# Side-chain choices for a minibinder against a GntR family regulator

A glutamate in a target loop, beside a hydrophobic patch, draws salt bridges from both helices of the starting binder. The target is a GntR family transcriptional regulator from Hungatella, possibly just one domain of it, and the binder is a 70-residue minibinder.

Target: MDFQNDQPIYIQIGTFIKEQIINGTIQPGEKLPSVREYAVLFEVSPLTIHRTVQYLEAEGIIVTRKGIGSFVRAEIQEKLSEDMVTGLIQDFIGRMRNCGLTDDQIRAAVSQELEGGPK

Starting binder: MRLSPAEIRRLRRRLRDLERLLPELQRREREARRAARGASPAEDGSAMLRVLMAMARRRMRRIRRELAAQ

The two are predicted to dock like this:
């Protein structure tokens, strides 16, 4: 995974993990990969992964059991995916309005991009 | 573009770490599949390990290409 310069690395790793939960790769109640495994795979220090775990814990997504590992909360529902999508849409619309686009201009731009498909 | 000796050493260390990790992930993925006998493939607990294996393989290919260009 290539990191962007506009966000802290631990937030970007947290987003990756949330995406795995949303797409079902990591199930509610499942144990996350170890700090060491993530550190090697993402090419970051174990401290960066520890910050990622703290971040996801603070968001109520995981719980850590000392000496055992970190687990996706069993009560996590598809609301995580809805909240994440809603947040992305709101951020996108806000940024477009800051560029001076009207609602109609935003609709036209989105429609044009969807016509091109995912690329 | 040529990498410094320090950068080459760093890439080789990363490659060794991944080469050690990938067989561990493969073994655990097989064990998870066997332990989940009778469970649906989507819920057998091995999907996460397959994602990690794919990440490791992609990283290893990228590093090997970079080193071969030296």
């Amino acid at each position: 995974m290539d990191f962007q310069n506009d966000q802290p690395i631990y937030i970007q790793i947290g987003t990756f993990i949330k995406e795995q939960i949303i797409n079902g790769t990591i199930q509610p109640g499942e144990k996350l990969p170890s700090v060491r495994e993530y550190a090697v795979l993402f090419e970051v220090s174990p401290l960066t992964i520890h910050r990622t775990v703290q971040y996801l814990e603070a968001e109520g997504i995981i719980v850590t059991r000392k000496g055992i590992g970190s687990f996706v909360r069993a009560e996590i529902q598809e609301k995580l995916s809805e909240d994440m999508v809603t947040g992305l849409i709101q951020d996108f619309i806000g940024r477009m309005r800051n560029c001076g686009l009207t609602d109609d201009q935003i609709r036209a731009a989105v429609s044009q991009e969807l016509e091109g498909g995912p690329k | 573009m040529r990498l410094s000796p320090a950068e080459i050493r760093r890439l080789r260390r990363r490659l060794r770490d991944l080469e050690r990790l990938l067989p561990e992930l493969q073994r655990r993925e097989r064990e998870a599949r066997r332990a989940a006998r009778g469970a649906s493939p989507a819920e057998d607990g091995s999907a996460m390990l397959r994602v990690l294996m794919a990440m490791a393989r992609r990283r290893m290919r990228r590093i090997r290409r970079e080193l071969a260009a030296q």

All structures and outcomes here are computed predictions, not laboratory measurements. Each trial edits one binder residue in the incumbent, the best design so far, and is judged against that design.

## Trial 1: L21->P

Is L21->P bad news for binding?

Prediction: Yes, very bad news. L21, in the binder's first helix, rests against target V40 and L41, and the proline variant has no reliable placement on the target. Proline lacks a backbone amide hydrogen, so it probably disrupts the helix as well as removing leucine's packing.

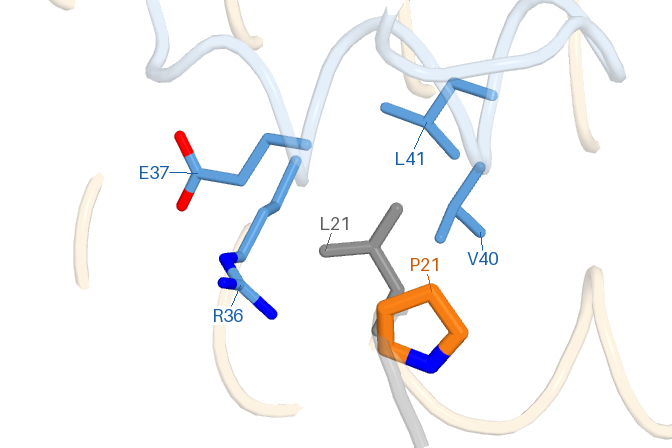
L21->P near target R36, E37, V40 and L41, with the old side chain gray, the new one orange and target residues blue. In every panel, a dashed line is a polar contact in that particular model; the text follows the consensus of the predictions, so the two can differ.

## Trial 2: M55->W

If we introduce M55->W, does binding go down?

Prediction: Yes, it drops sharply. M55, in the binder's second helix, fits against target F16, L41 and F42. With tryptophan, no convincing complex emerges, perhaps because the rigid rings are too large for this space.

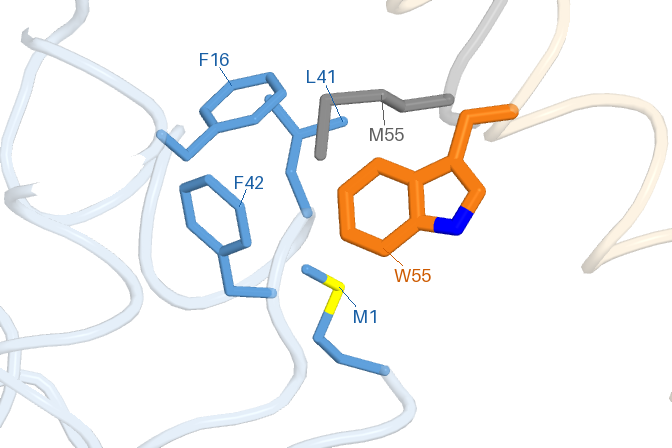
M55->W beside target M1, F16, L41 and F42.

## Trial 3: M55->L

Does M55->L damage the interface?

Prediction: Yes, binding likely suffers badly. Leucine is hydrophobic and close to methionine in size, yet the binder's position becomes uncertain. Taken with the tryptophan result, this suggests that reaching target F16, L41 and F42 takes a slender, flexible chain.

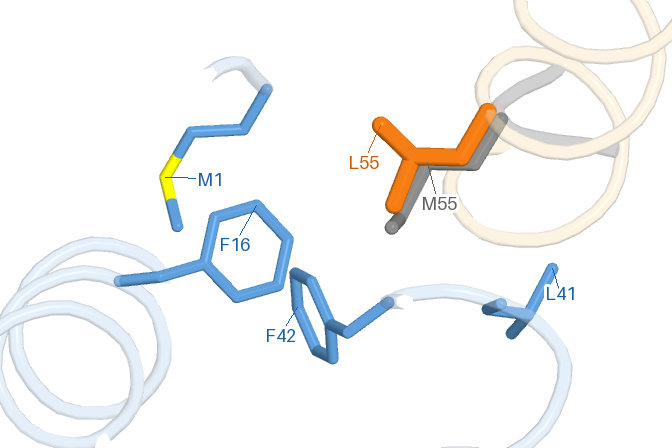
M55->L beside target M1, F16, L41 and F42.

## Trial 4: L52->V

Is L52->V bad for binding?

Prediction: Yes, very bad. Binder L52 lies against target P33 and L41, whereas the valine variant finds no dependable fit. Valine is shorter and less suited to a helix, and either property could be responsible.

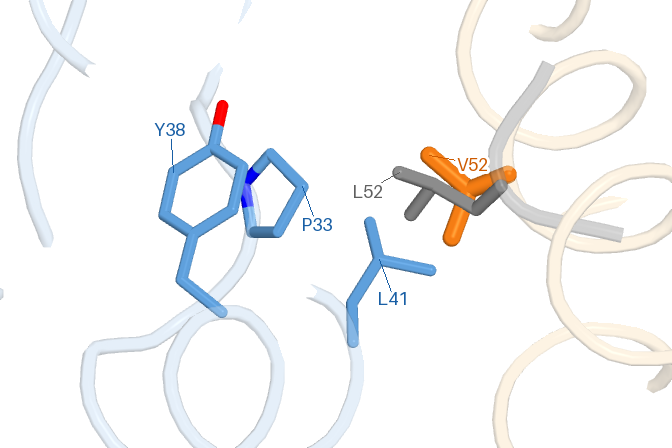
L52->V with target P33, Y38 and L41.

## Trial 5: P23->A

Does binding fall with P23->A?

Prediction: No, it holds about steady. Neither residue makes lasting contact with the target from this first-helix position. Binder R14 gains a hydrogen bond to the backbone of target V40, without a clear benefit, and the edit is not kept.

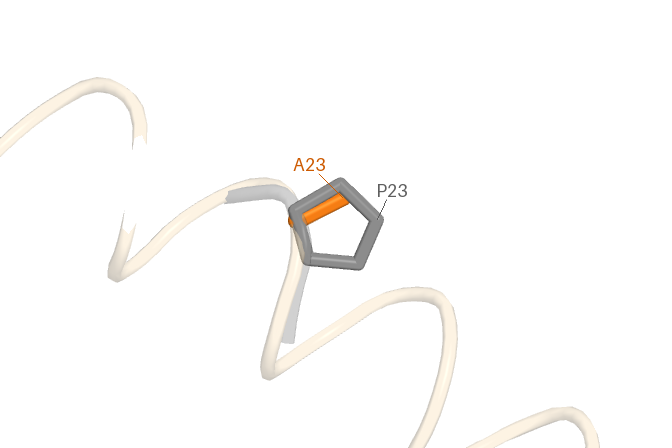
P23->A, with no target residue near enough to draw.

## Trial 6: D17->W

Would D17->W harm the interface?

Prediction: Yes, binding likely suffers severely. Binder D17 touches target V40 from the first helix, and with tryptophan the complex is no longer well defined. A hydrophobic partner might seem to suit valine, but this one may be too bulky.

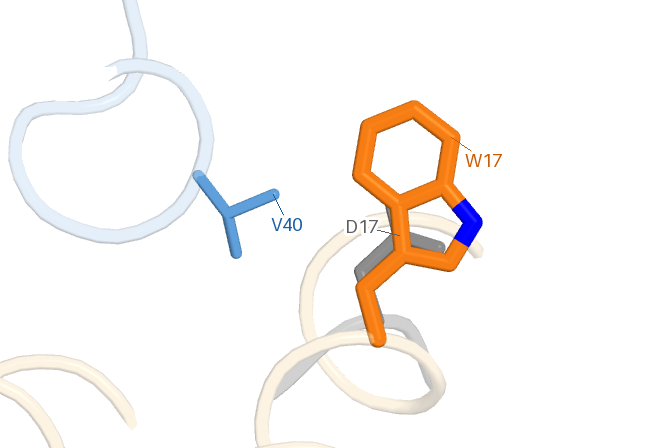
D17->W next to target V40.

## Trial 7: M48->S

Does M48->S spell trouble for binding?

Prediction: Yes, serious trouble. Early in the second helix, binder M48 nestles against target loop residues I26, L32 and P33. The serine variant cannot be placed reliably, probably because a small polar group leaves that nonpolar surface uncovered.

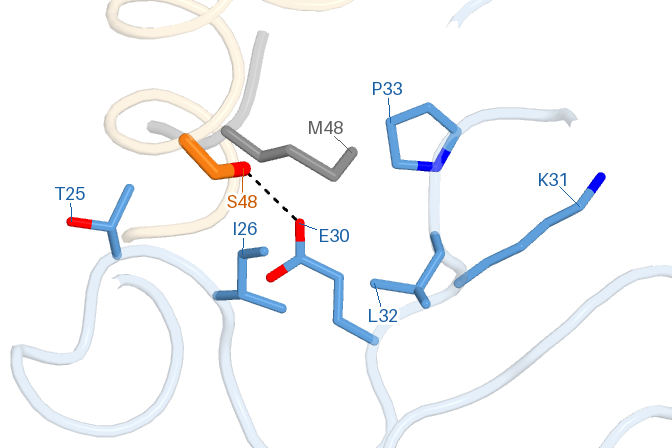
M48->S among target T25, I26, E30, K31, L32 and P33.

## Trial 8: R28->F

If we make R28->F, does binding weaken?

Prediction: Yes, it drops steeply. Binder R28, in the first helix, forms a salt bridge with target E37. Phenylalanine offers the carboxylate no charge to pair with, which may explain why no trustworthy bound arrangement appears.

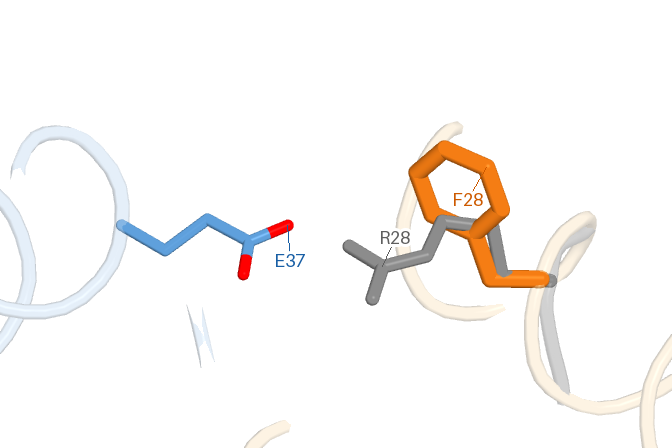
R28->F near target E37, with the variant laid onto the earlier design's pose.

## Trial 9: A47->P

Does A47->P damage the interface?

Prediction: No, it likely benefits binding greatly. Proline sits against target T25 just as alanine does, and binder M48 gains packing with target E30. Position 47 begins the second helix, where proline needs no amide hydrogen and may steady the backbone. This variant replaces the starting design as the incumbent.

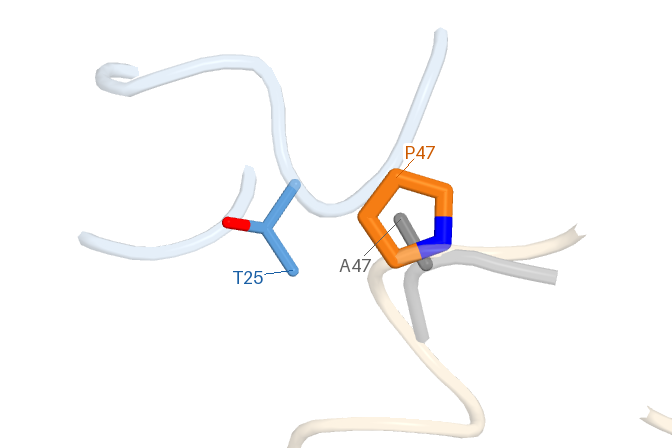
A47->P next to target T25.

## Trial 10: M48->D

Is M48->D bad news for binding?

Prediction: Yes, very bad news. The incumbent's M48 contacts target I26, E30 and P33, while the aspartate variant has no settled position. As with serine, hydrophobic bulk is lost, and repulsion from target E30 may add to the cost.

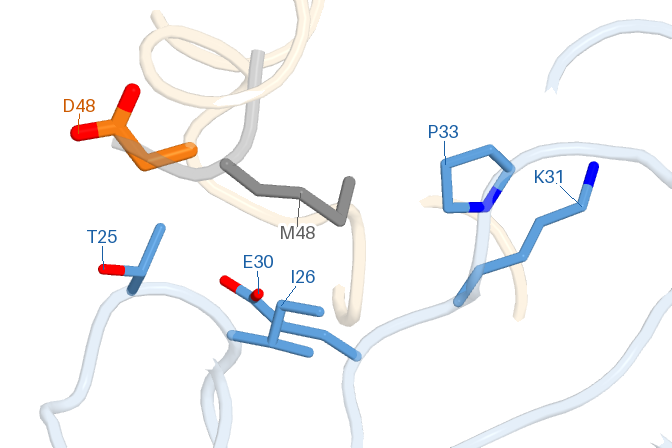
M48->D among target T25, I26, E30, K31 and P33.

## Trial 11: M48->W

If we introduce M48->W, does binding go down?

Prediction: No, it goes up. Tryptophan keeps methionine's contact with target I26 and trades E30 and P33 for F16, Q20, T25 and Y38. It also hydrogen-bonds to target Y38, and its backbone bonds to that of T25. The large ring system seems to fill space that methionine leaves open.

Binder L25 now meets target L41, binder L52 reaches target Y38, and binder S46 hydrogen-bonds to target E30. In exchange, binder V51 leaves target T25, binder M55 leaves target F16, and binder R59 loses a hydrogen bond to the target's M1 backbone. W48 joins P47 in the incumbent.

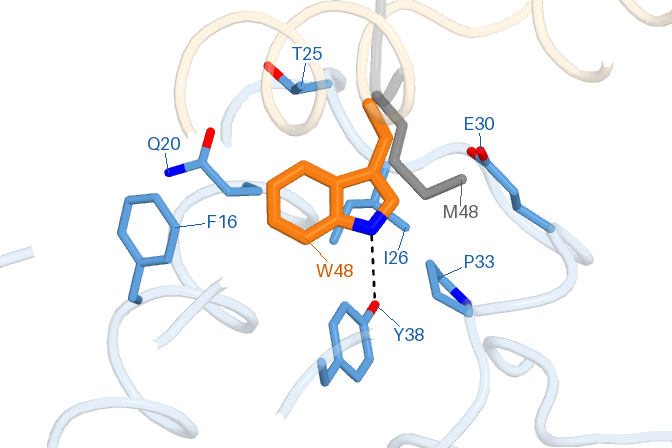
M48->W among target F16, Q20, T25, I26, E30, P33 and Y38.

## Trial 12: L52->A

Would L52->A harm the interface?

Prediction: Yes, binding likely suffers heavily. Leucine spans target P33, Y38 and L41, but alanine reaches only L41, which also loses contact with binder L25. Binder W48, V51 and M55 pick up target P33, T25 and F16 respectively, apparently without making up the difference. As with valine, the side chain seems too short.

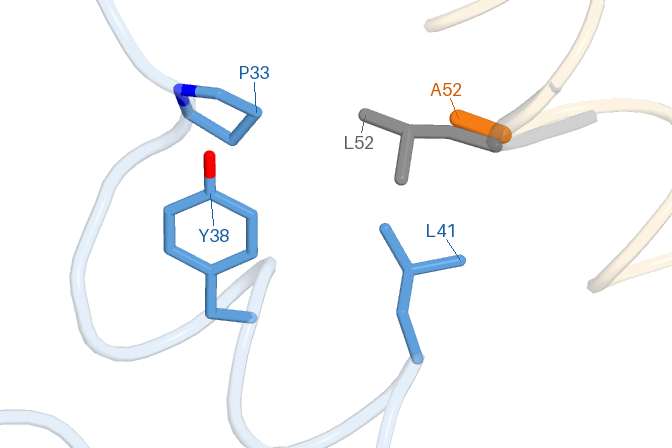
L52->A with target P33, Y38 and L41.

## Trial 13: A56->Y

Is A56->Y bad for binding?

Prediction: Yes, very bad. Binder A56, in the second helix, only grazes target L41, and tyrosine leaves no credible docking arrangement. Light contact need not mean spare room, and the ring probably crowds the interface.

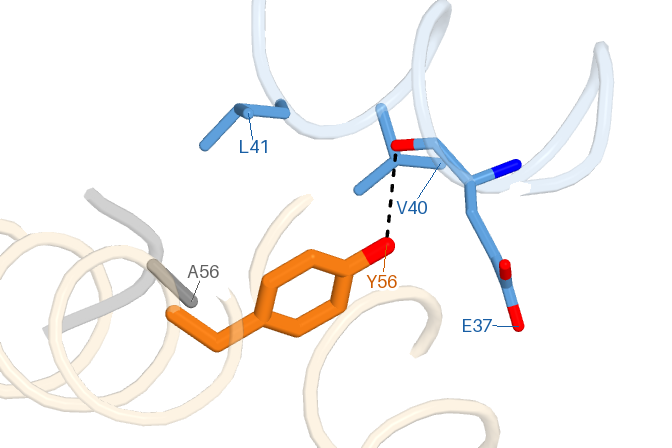
A56->Y near target E37, V40 and L41.

## Trial 14: L18->K

Does binding fall with L18->K?

Prediction: No, it rises. Binder L18, in the first helix, leans on target V40. Lysine instead hydrogen-bonds to that residue's backbone and lies along target E43, forming a salt bridge. These polar contacts appear to outweigh the loss of binder R59's hydrogen bond to the target's L41 backbone and binder R62's salt bridge with target E43. The incumbent now carries K18, P47 and W48.

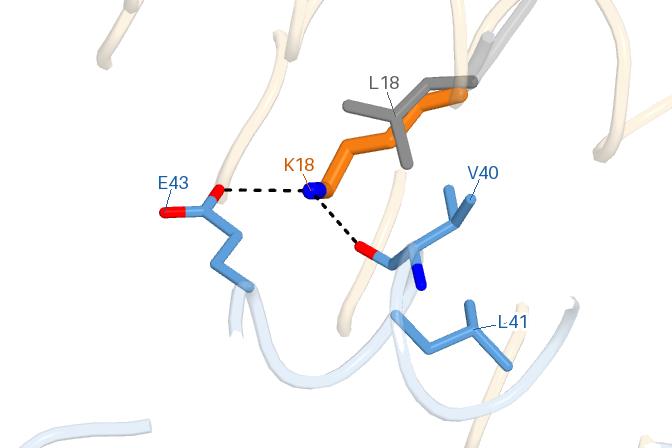
L18->K near target V40, L41 and E43.

## Trial 15: L21->F

Does L21->F damage the interface?

Prediction: Yes, binding likely suffers. The incumbent's L21 touches target E37, V40 and L41, and phenylalanine keeps E37 and V40 but loses L41. A flat ring seems to match this surface less well than a branched chain.

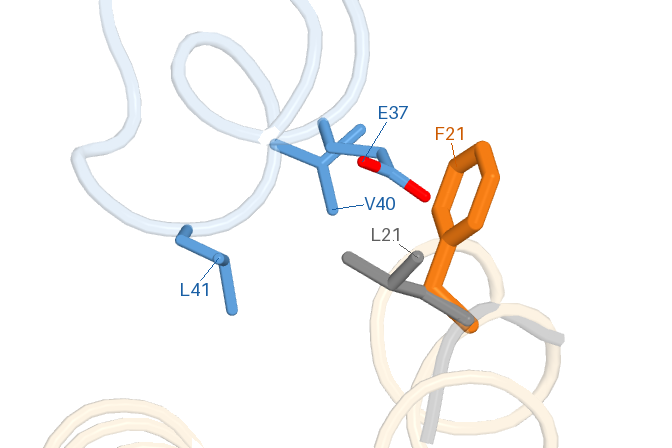
L21->F near target E37, V40 and L41.

## Trial 16: R14->E

Does R14->E spell trouble for binding?

Prediction: Yes, serious trouble. Binder R14, in the first helix, forms a salt bridge with target E43. Glutamate still lies against E43 but brings a like charge, so repulsion is the probable cause. Binder K18 also stops packing against that residue, and binder M55 exchanges target L41 for F16.

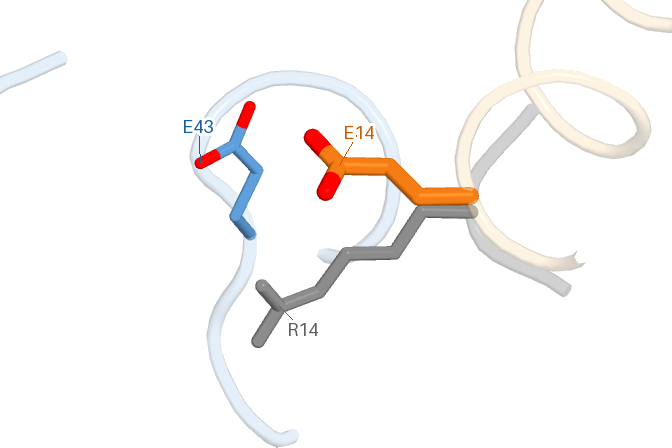
R14->E next to target E43.

## Trial 17: K18->R

If we make K18->R, does binding weaken?

Prediction: Yes, it drops. Arginine retains lysine's contacts with target E43 and the V40 backbone and even adds packing against V40, so the local contacts do not explain the decline. Binder L25 and M55 both lose touch with target L41, hinting that the larger group shifts the binder.

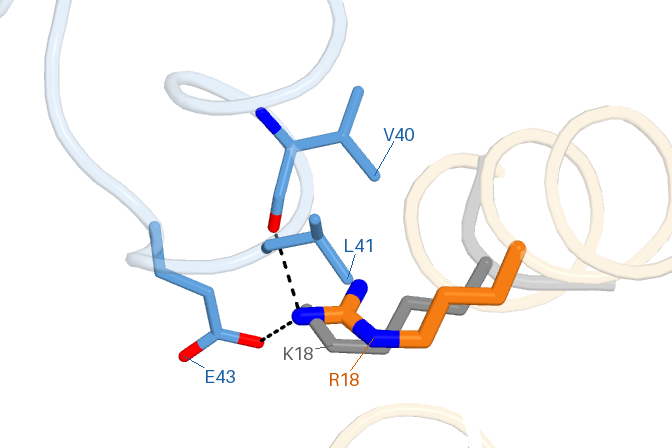
K18->R near target V40, L41 and E43.

## What the target asks of a binder

The best design overall is L18->K + A47->P + M48->W. It is predicted to bind far better than the start, with a confidently modelled interface.

Final binder: MRLSPAEIRRLRRRLRDKERLLPELQRREREARRAARGASPAEDGSPWLRVLMAMARRRMRRIRRELAAQ

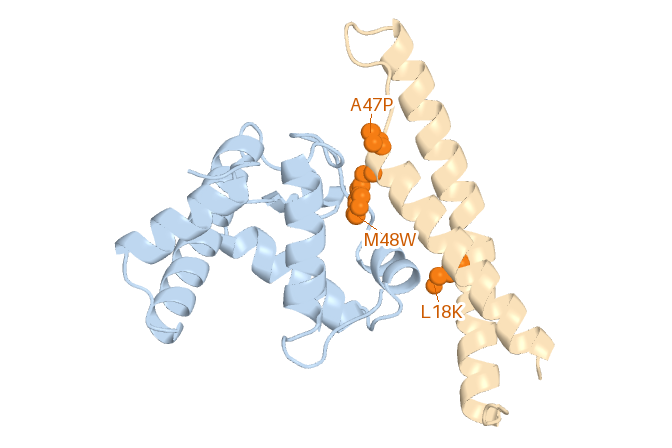
The final complex, with the target pale blue, the binder pale orange and side chains that differ from the start as orange spheres.

The predictions favor a closely fitted hydrophobic centre around target L41, built from leucine at binder positions 21 and 52 and methionine at 55. Beside it, they favor tryptophan at binder position 48, reaching target F16, I26 and Y38, with proline at 47 to start the helix. At the acidic edges they favor positive charge: binder R28 facing target E37, and binder R14 and K18 facing target E43 alongside the binder's untested R59. At position 18, lysine is preferred to both leucine and arginine.

In the binder, the predictions argue against proline within the helix at 21, small polar residues at 48, shorter chains at 52, leucine at 55, and large aromatic rings at 17, 21, 55 or 56. They also disfavor giving up the positive charge at 14 or 28, where the target presents a glutamate.